# A minibinder against a cyanobacterial Crp/Fnr family regulator

The surface covered by the binder lies mainly along a helical stretch of a Crp/Fnr family transcriptional regulator from Cyanophyceae, flanked by strands and loops. The binder, 65 residues long, meets it with two helices.

Target sequence: MRFKRYEQVNFVNHSLWKIHKGYIRTLTYDSQGEPVPTGFWSAGSIIGYPIAQTYPYIAQCLTTVEAEYLDVGDRLSREMLLSQVRQSHTLLKIAHCKHAEQRLLQLICWLSEGFGRLVGDRRQIDLKLTHQEIAESIGITRVTVTRLIKTLEKKGHIVWNSHEKMVSQTTFEQHYVSLSSQA

Starting binder: DDEDDEEIEQMEEDLKQVAKDAAGNKKRKKQVRILIVIMGHPIGILMGGRFDKEEFLRESDEILS

Predicted complex (target, then binder):
Amino acid sequence: MRFKRYEQVNFVNHSLWKIHKGYIRTLTYDSQGEPVPTGFWSAGSIIGYPIAQTYPYIAQCLTTVEAEYLDVGDRLSREMLLSQVRQSHTLLKIAHCKHAEQRLLQLICWLSEGFGRLVGDRRQIDLKLTHQEIAESIGITRVTVTRLIKTLEKKGHIVWNSHEKMVSQTTFEQHYVSLSSQA
Amino acid sequence: DDEDDEEIEQMEEDLKQVAKDAAGNKKRKKQVRILIVIMGHPIGILMGGRFDKEEFLRESDEILS
Repeated sequence: MRFKRYEQVNFVNHSLWKIHKGYIRTLTYDSQGEPVPTGFWSAGSIIGYPIAQTYPYIAQCLTTVEAEYLDVGDRLSREMLLSQVRQSHTLLKIAHCKHAEQRLLQLICWLSEGFGRLVGDRRQIDLKLTHQEIAESIGITRVTVTRLIKTLEKKGHIVWNSHEKMVSQTTFEQHYVSLSSQA
Repeated sequence: DDEDDEEIEQMEEDLKQVAKDAAGNKKRKKQVRILIVIMGHPIGILMGGRFDKEEFLRESDEILS
């Protein structure tokens, strides 16, 4: 099935979906109605309420998306489940960073690793988030995200404009790989 | 499977530290609680009966309180 950008995929309870093309973010809402991003997903990922068990469970298309319905009983592998745990763990660690600038840089580096590609000495980010979507992901205001992006650009860590979203490989290695203890 | 178990044990240790550090911030505490809930279900499926999901969630919530 094909979905449009910003379409909410209305998951009926007990459905799983395999993503074939495009990007989806999943989210819930807290008791005050604030959105809480819970994950980011691309081709090869499986999403759905039966895995996440959060209420409400919202899947929002960030691009045109092609996805396939799956029966829960037949198709889950250990690697599919472990990849869910790894992403949740990584988002939890990023949310834990005490300094908002570091939290933003960690999110950008993580996006460049999982939703990007290495091009020369730069990591291009293919999953393009708005400043508001970034703000929701790391629990700060959109205005603060805008300010921090300018700071990271001035420091030479990123390029962040309408044409290009990237982080330098040097920044990725010094500020993400070193802190992650990739051993 | 032993490699998965070791990875999950390391994640649990990291989670306890994250929960302790989040306790002083209401917004981060809520996000941390939700992410802990999300981790518990797939871990429970992956580990079968070797993982007490309800105890994991209860301990995490106590740390966050």

Nothing is measured in a laboratory: the structures are predicted, and every effect is judged from those predictions. Each mutant carries swaps in the binder and is compared with the template, the best design up to that point.

## 1. D1M + H41R

With D1M + H41R, computed binding falls steeply, and no reliable complex is predicted. In the template, Asp1 forms a salt bridge with target Arg78, while His41 hydrogen-bonds to target Gln53 and the Pro50 backbone. Either loss could contribute.

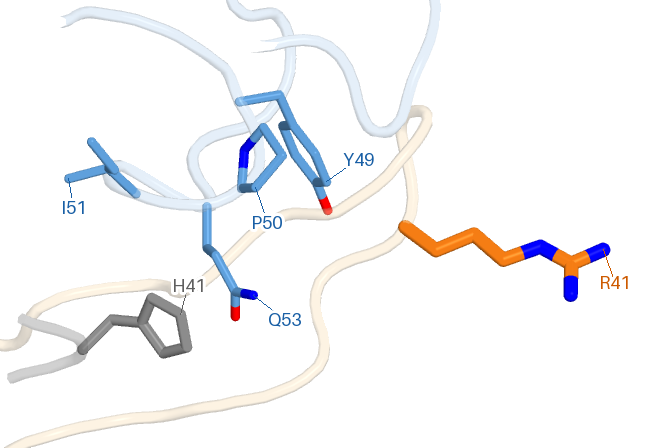
H41R near target Pro50, Ile51 and Gln53, overlaid on the earlier pose, with the old side chain gray, the new one orange and target residues blue. The close-ups each come from a single predicted structure, whose polar contacts are dashed; the text follows the consensus of the predictions, so the two can differ.

## 2. I38S + M39S

I38S + M39S sends computed binding far down, leaving the pose uncertain. In helix 2, Ile38 rests against target Thr38 and Thr54, and Met39 against Ser88 and His89. Small, polar serines probably cannot replace this packing.

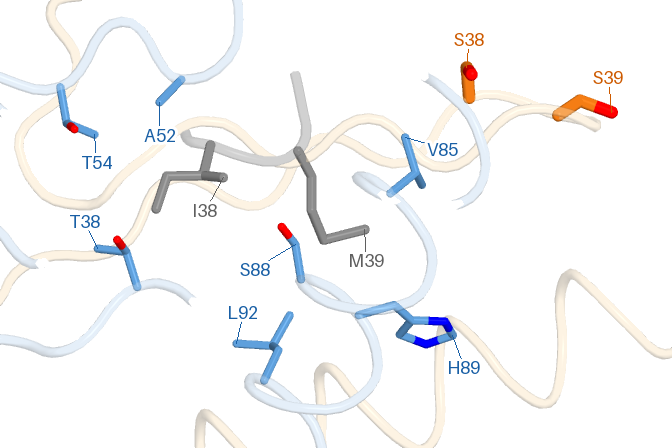
I38S + M39S on the earlier pose, near target Thr38, Thr54, Ser88 and His89.

## 3. M39F + L46E

Computed binding drops sharply for M39F + L46E, with no dependable pose. A rigid ring replaces flexible Met39, and a charge replaces Leu46, which lies against target Arg78 and Leu82. Crowding and lost hydrophobic contact are both plausible causes.

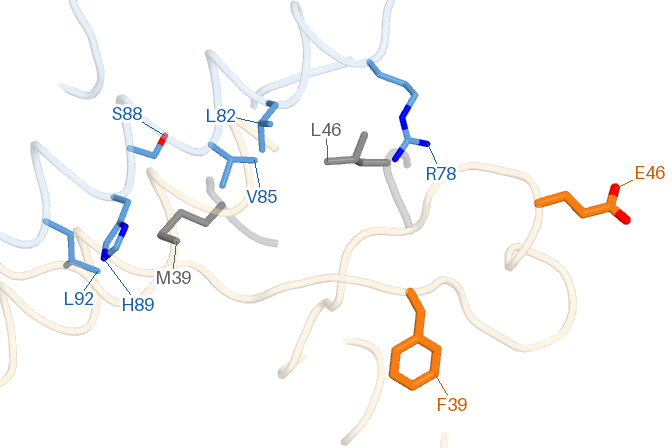
M39F + L46E on the earlier pose, near target Arg78, Leu82, Ser88 and His89.

## 4. I34L + P42A

I34L + P42A raises computed binding and becomes the template. Leu34 keeps target Val36 but leaves Thr28, and Ala42 only grazes Leu81 and Val85, where proline packed. Binder Ile38 gains target Ala52 and Gln84, and Asp5 replaces Asp1 in pairing with target Arg78. Removing a proline may let helix 2 settle better, although neither swap is tested alone.

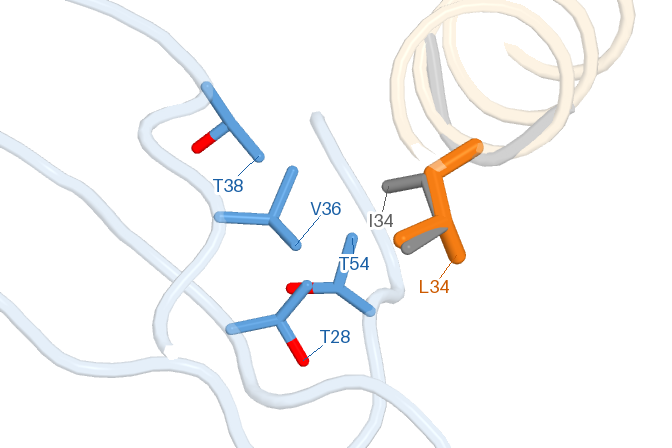
I34L beside target Thr28, Val36, Thr38 and Thr54.

## 5. L35P

L35P brings computed binding down heavily, and the binder cannot be placed with confidence. Leu35 sits against target Ser88, Leu91 and Leu92. Proline is shorter and lacks the backbone NH that a helix needs, so it probably harms both packing and fold.

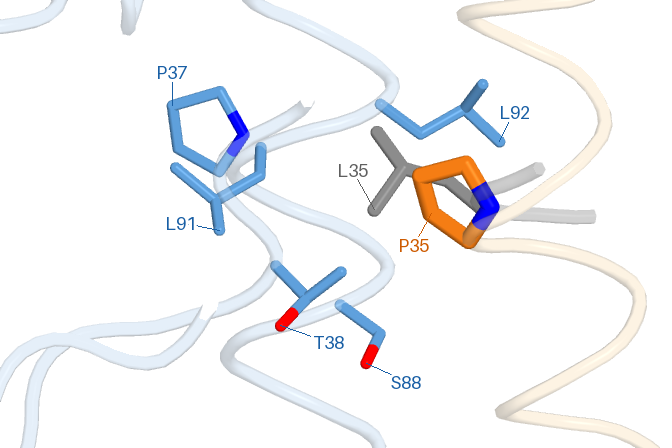
L35P beside target Ser88, Leu91 and Leu92.

## 6. E7S + L34Y

Computed binding holds about level with E7S + L34Y, so the template stays. Ser7 gives up the salt bridge to target Arg86, while Tyr34 adds target Thr28 and Asp30 to the Val36 contact. The effects may cancel, or both may be small.

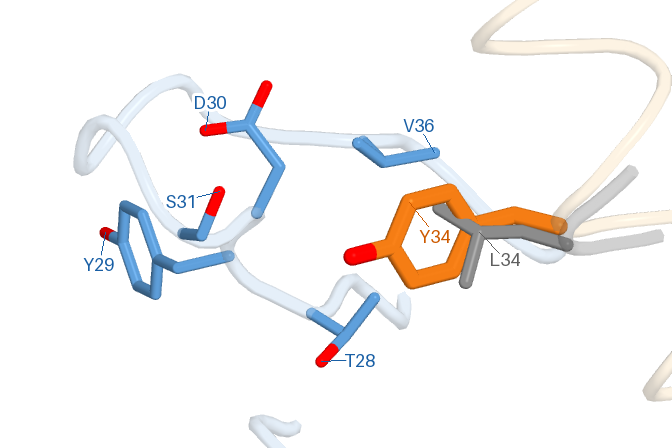
L34Y beside target Thr28, Asp30 and Val36.

## 7. K27R

K27R leaves computed binding essentially unchanged and is not kept. Arginine preserves the positive charge and the contact with target Gly139, adding a hydrogen bond to its backbone that seems to be worth little.

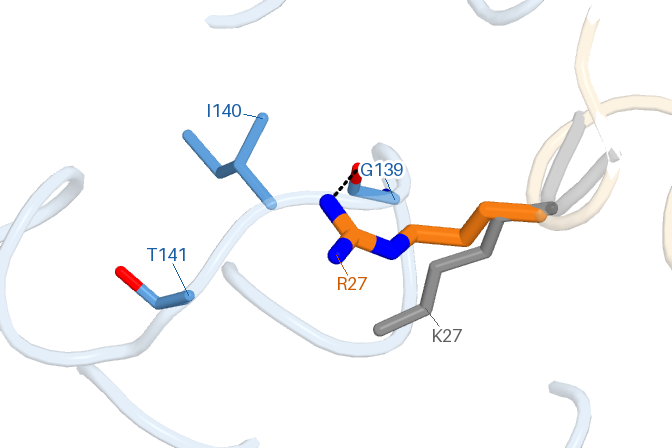
K27R beside target Gly139, Ile140 and Thr141.

## 8. M11R + L35S

Under M11R + L35S, computed binding plunges and no convincing pose remains. Met11, in helix 1, packs against target Val85, Arg86 and His89, so arginine could meet a like charge there. Serine, like proline before it, removes the bulk that Leu35 offers to target Leu91 and Leu92. Both may be costly.

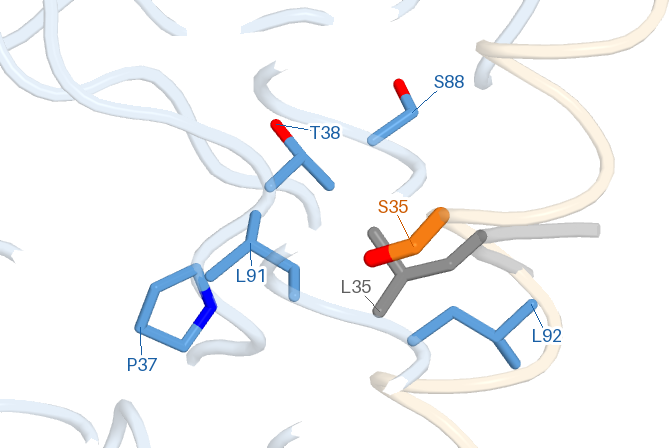
L35S beside target Ser88, Leu91 and Leu92.

## 9. L46I

Computed binding goes up with L46I, which is carried forward. Isoleucine touches the same target residues as leucine, Arg78, Leu81 and Leu82, and binder Asp1 regains its salt bridge to Arg78. A better hydrophobic fit is possible, but the local contacts do not explain the gain.

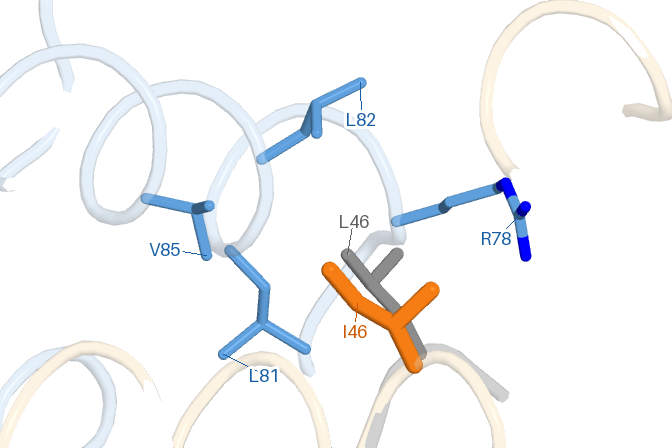
L46I beside target Arg78, Leu81, Leu82 and Val85.

## 10. K30Y

K30Y lowers computed binding. Binder Lys30 lies against target Asp30 and Gln32, whereas tyrosine keeps Asp30 and trades Gln32 for Val36. A positive charge may suit the neighbouring acid better than a ring does, though lysine forms no salt bridge here.

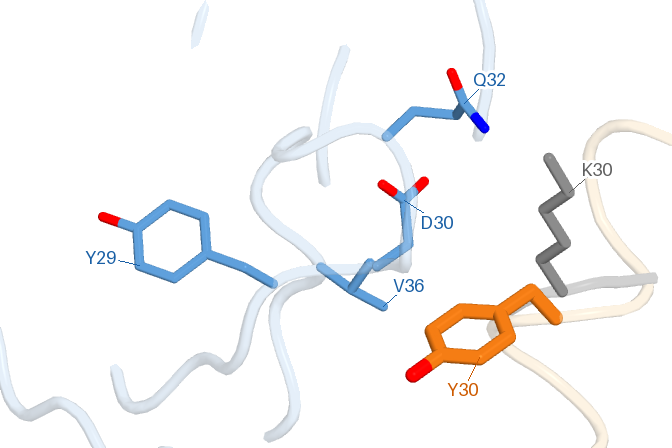
K30Y beside target Asp30, Gln32 and Val36.

## 11. H41R

For H41R alone, computed binding goes down. His41 both packs against and hydrogen-bonds to target Gln53, while arginine keeps only a bond to that residue's backbone. Binder Ile38 also loses target Ala52. The compact ring appears to fit this edge better.

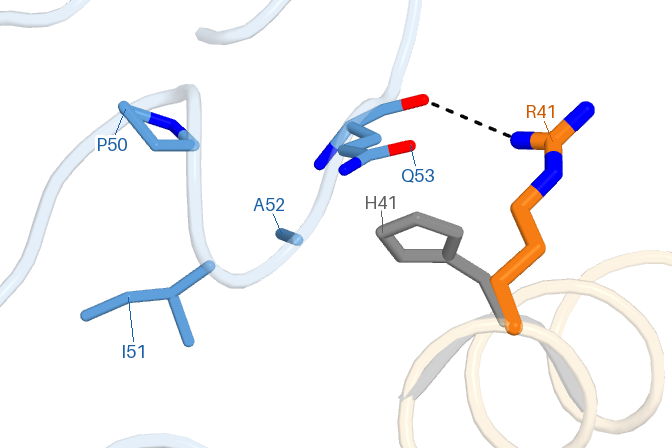
H41R beside target Pro50, Ile51, Ala52 and Gln53.

## 12. D1E + I46A

D1E + I46A produces a large fall in computed binding. Glu1 keeps the charge but hardly reaches target Arg78. Ala46 retains target Leu81 and hydrogen-bonds to Arg78 through its backbone, but no longer packs against Arg78 or Leu82. Both swaps thus loosen the same end of the interface.

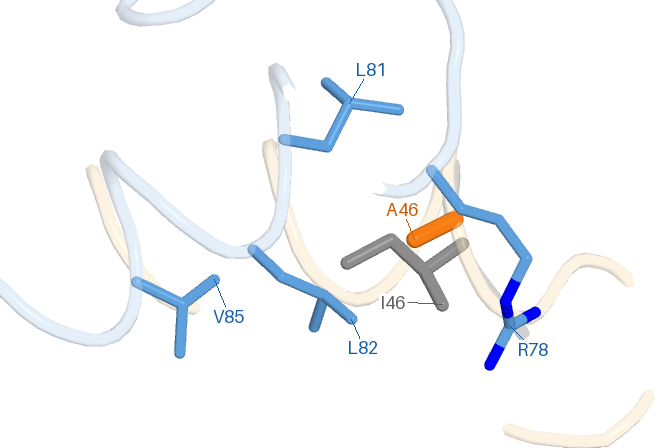
I46A beside target Arg78, Leu81, Leu82 and Val85.

## 13. Q17F + V32E

Computed binding goes far down with Q17F + V32E. Phe17 loses the contact that glutamine makes with target His96. Glu32 keeps target Leu92 and adds Ala95 and hydrogen bonds to His96, but the cost of burying a charge may outweigh them. Farther away, binder Asp1 and Asp4 lose their salt bridges to target Arg78.

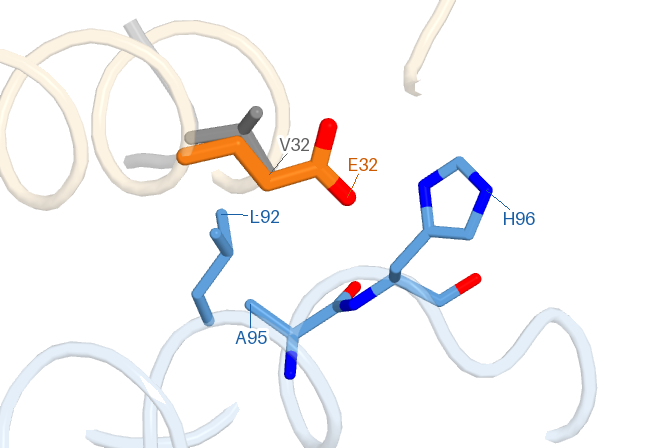
V32E beside target Leu92, Ala95 and His96.

## 14. Q10E + I46E

Q10E + I46E cuts computed binding severely. Binder position 10 has no consistent target contact before or after, which points suspicion at position 46. Glu46 gains a salt bridge to target Arg78 but loses Leu82, suggesting that an ion pair cannot replace hydrophobic packing here.

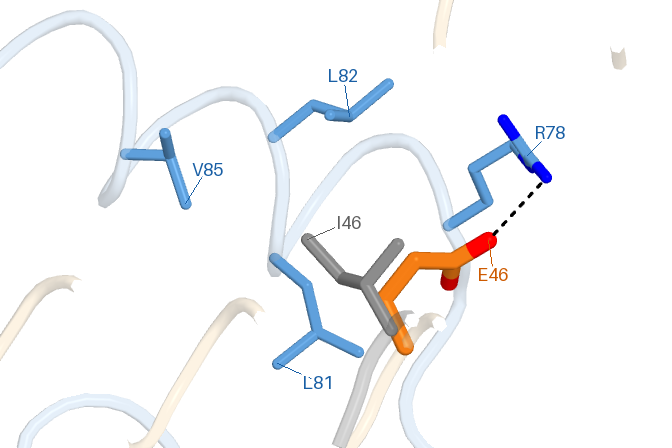
I46E beside target Arg78, Leu81, Leu82 and Val85.

## 15. D1M

On its own, D1M takes computed binding down. The template's Asp1 packs against target Arg78 and forms a salt bridge with it, while neutral methionine finds no lasting partner. Negative charge near this arginine probably helps.

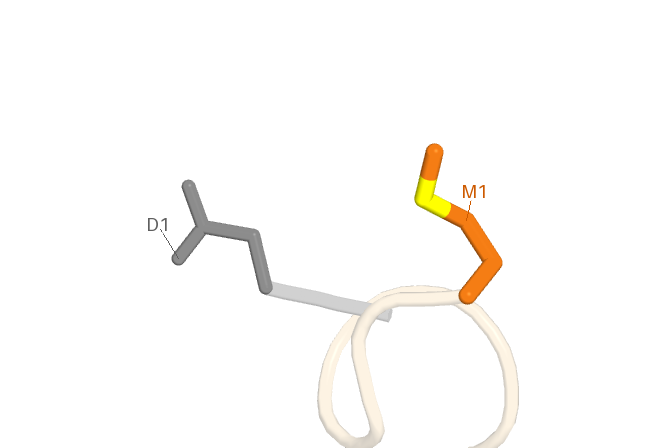
D1M, with the old binder overlaid on the new pose and no target residue near enough to draw.

## 16. V18L + A19L

V18L + A19L lifts computed binding and gives the next template. Leu18 exchanges target Leu92 for Lys93, keeps His96 and adds a backbone hydrogen bond to it. Leu19 only brushes His96, while binder Met11 regains target Arg86. Longer side chains may seat helix 1 better, but the credit cannot be divided.

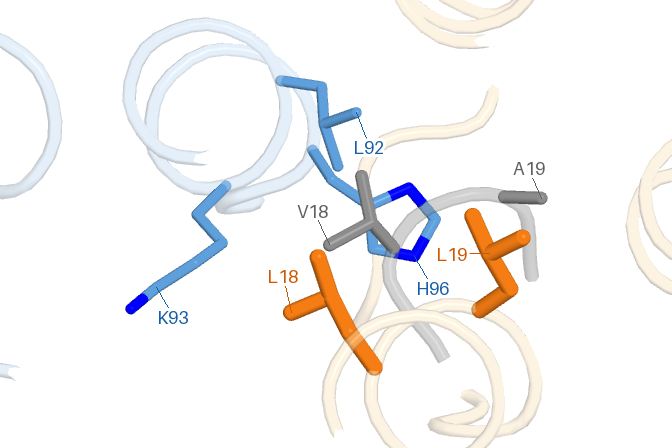
V18L + A19L beside target Leu92, Lys93 and His96.

## 17. A23D

Computed binding rises with A23D, and the swap is kept. This loop position has little contact either way, skimming target Lys98 as alanine and Ala95 and His96 as aspartate. The effect may be indirect: binder Asp21 and Gln31 gain hydrogen bonds to target His96 and Glu136, respectively, while binder Asn25 loses its contacts with target His96 and Cys97.

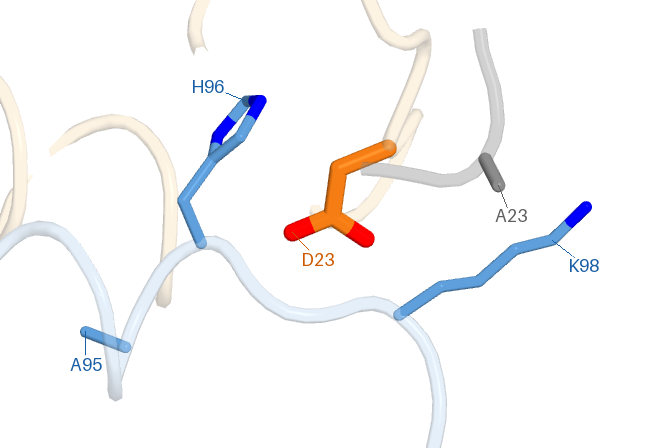
A23D near target Ala95, His96 and Lys98, with the old binder overlaid on the new pose.

## What the target asks of a binder

The best design carries V18L + A19L + A23D + I34L + P42A + L46I. Its interface is confidently predicted, and its computed binding lies far above that of the start.

Final binder: DDEDDEEIEQMEEDLKQLLKDADGNKKRKKQVRLLIVIMGHAIGIIMGGRFDKEEFLRESDEILS

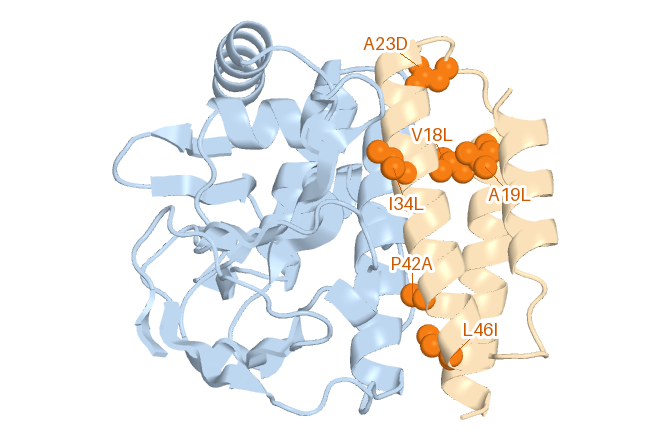
The final complex, with the target pale blue, the binder pale orange and side chains that differ from the start as orange spheres.

The predictions favor hydrophobic side chains along the target's helical stretch: binder Leu35 against Leu91 and Leu92, Ile46 against Leu81 and Leu82, and Met11 and Met39 against Val85 and His89. Binder Leu18 and Val32 meet target His96, and Ile38 reaches target Thr38 and Thr54. Of these, only positions 35 and 46 are varied alone, so evidence for the others is weaker.

Around this core, the predictions favor histidine at binder position 41 for target Gln53, lysine at 30, and an acidic N-terminus near target Arg78, which pairs with Asp4 and Asp5 in the final model. Aspartate suits the loop at 23, while positions 27 and 34 appear more tolerant. The predictions disfavor proline within helix 2 and small or charged replacements in the hydrophobic core, even where these add a hydrogen bond or salt bridge.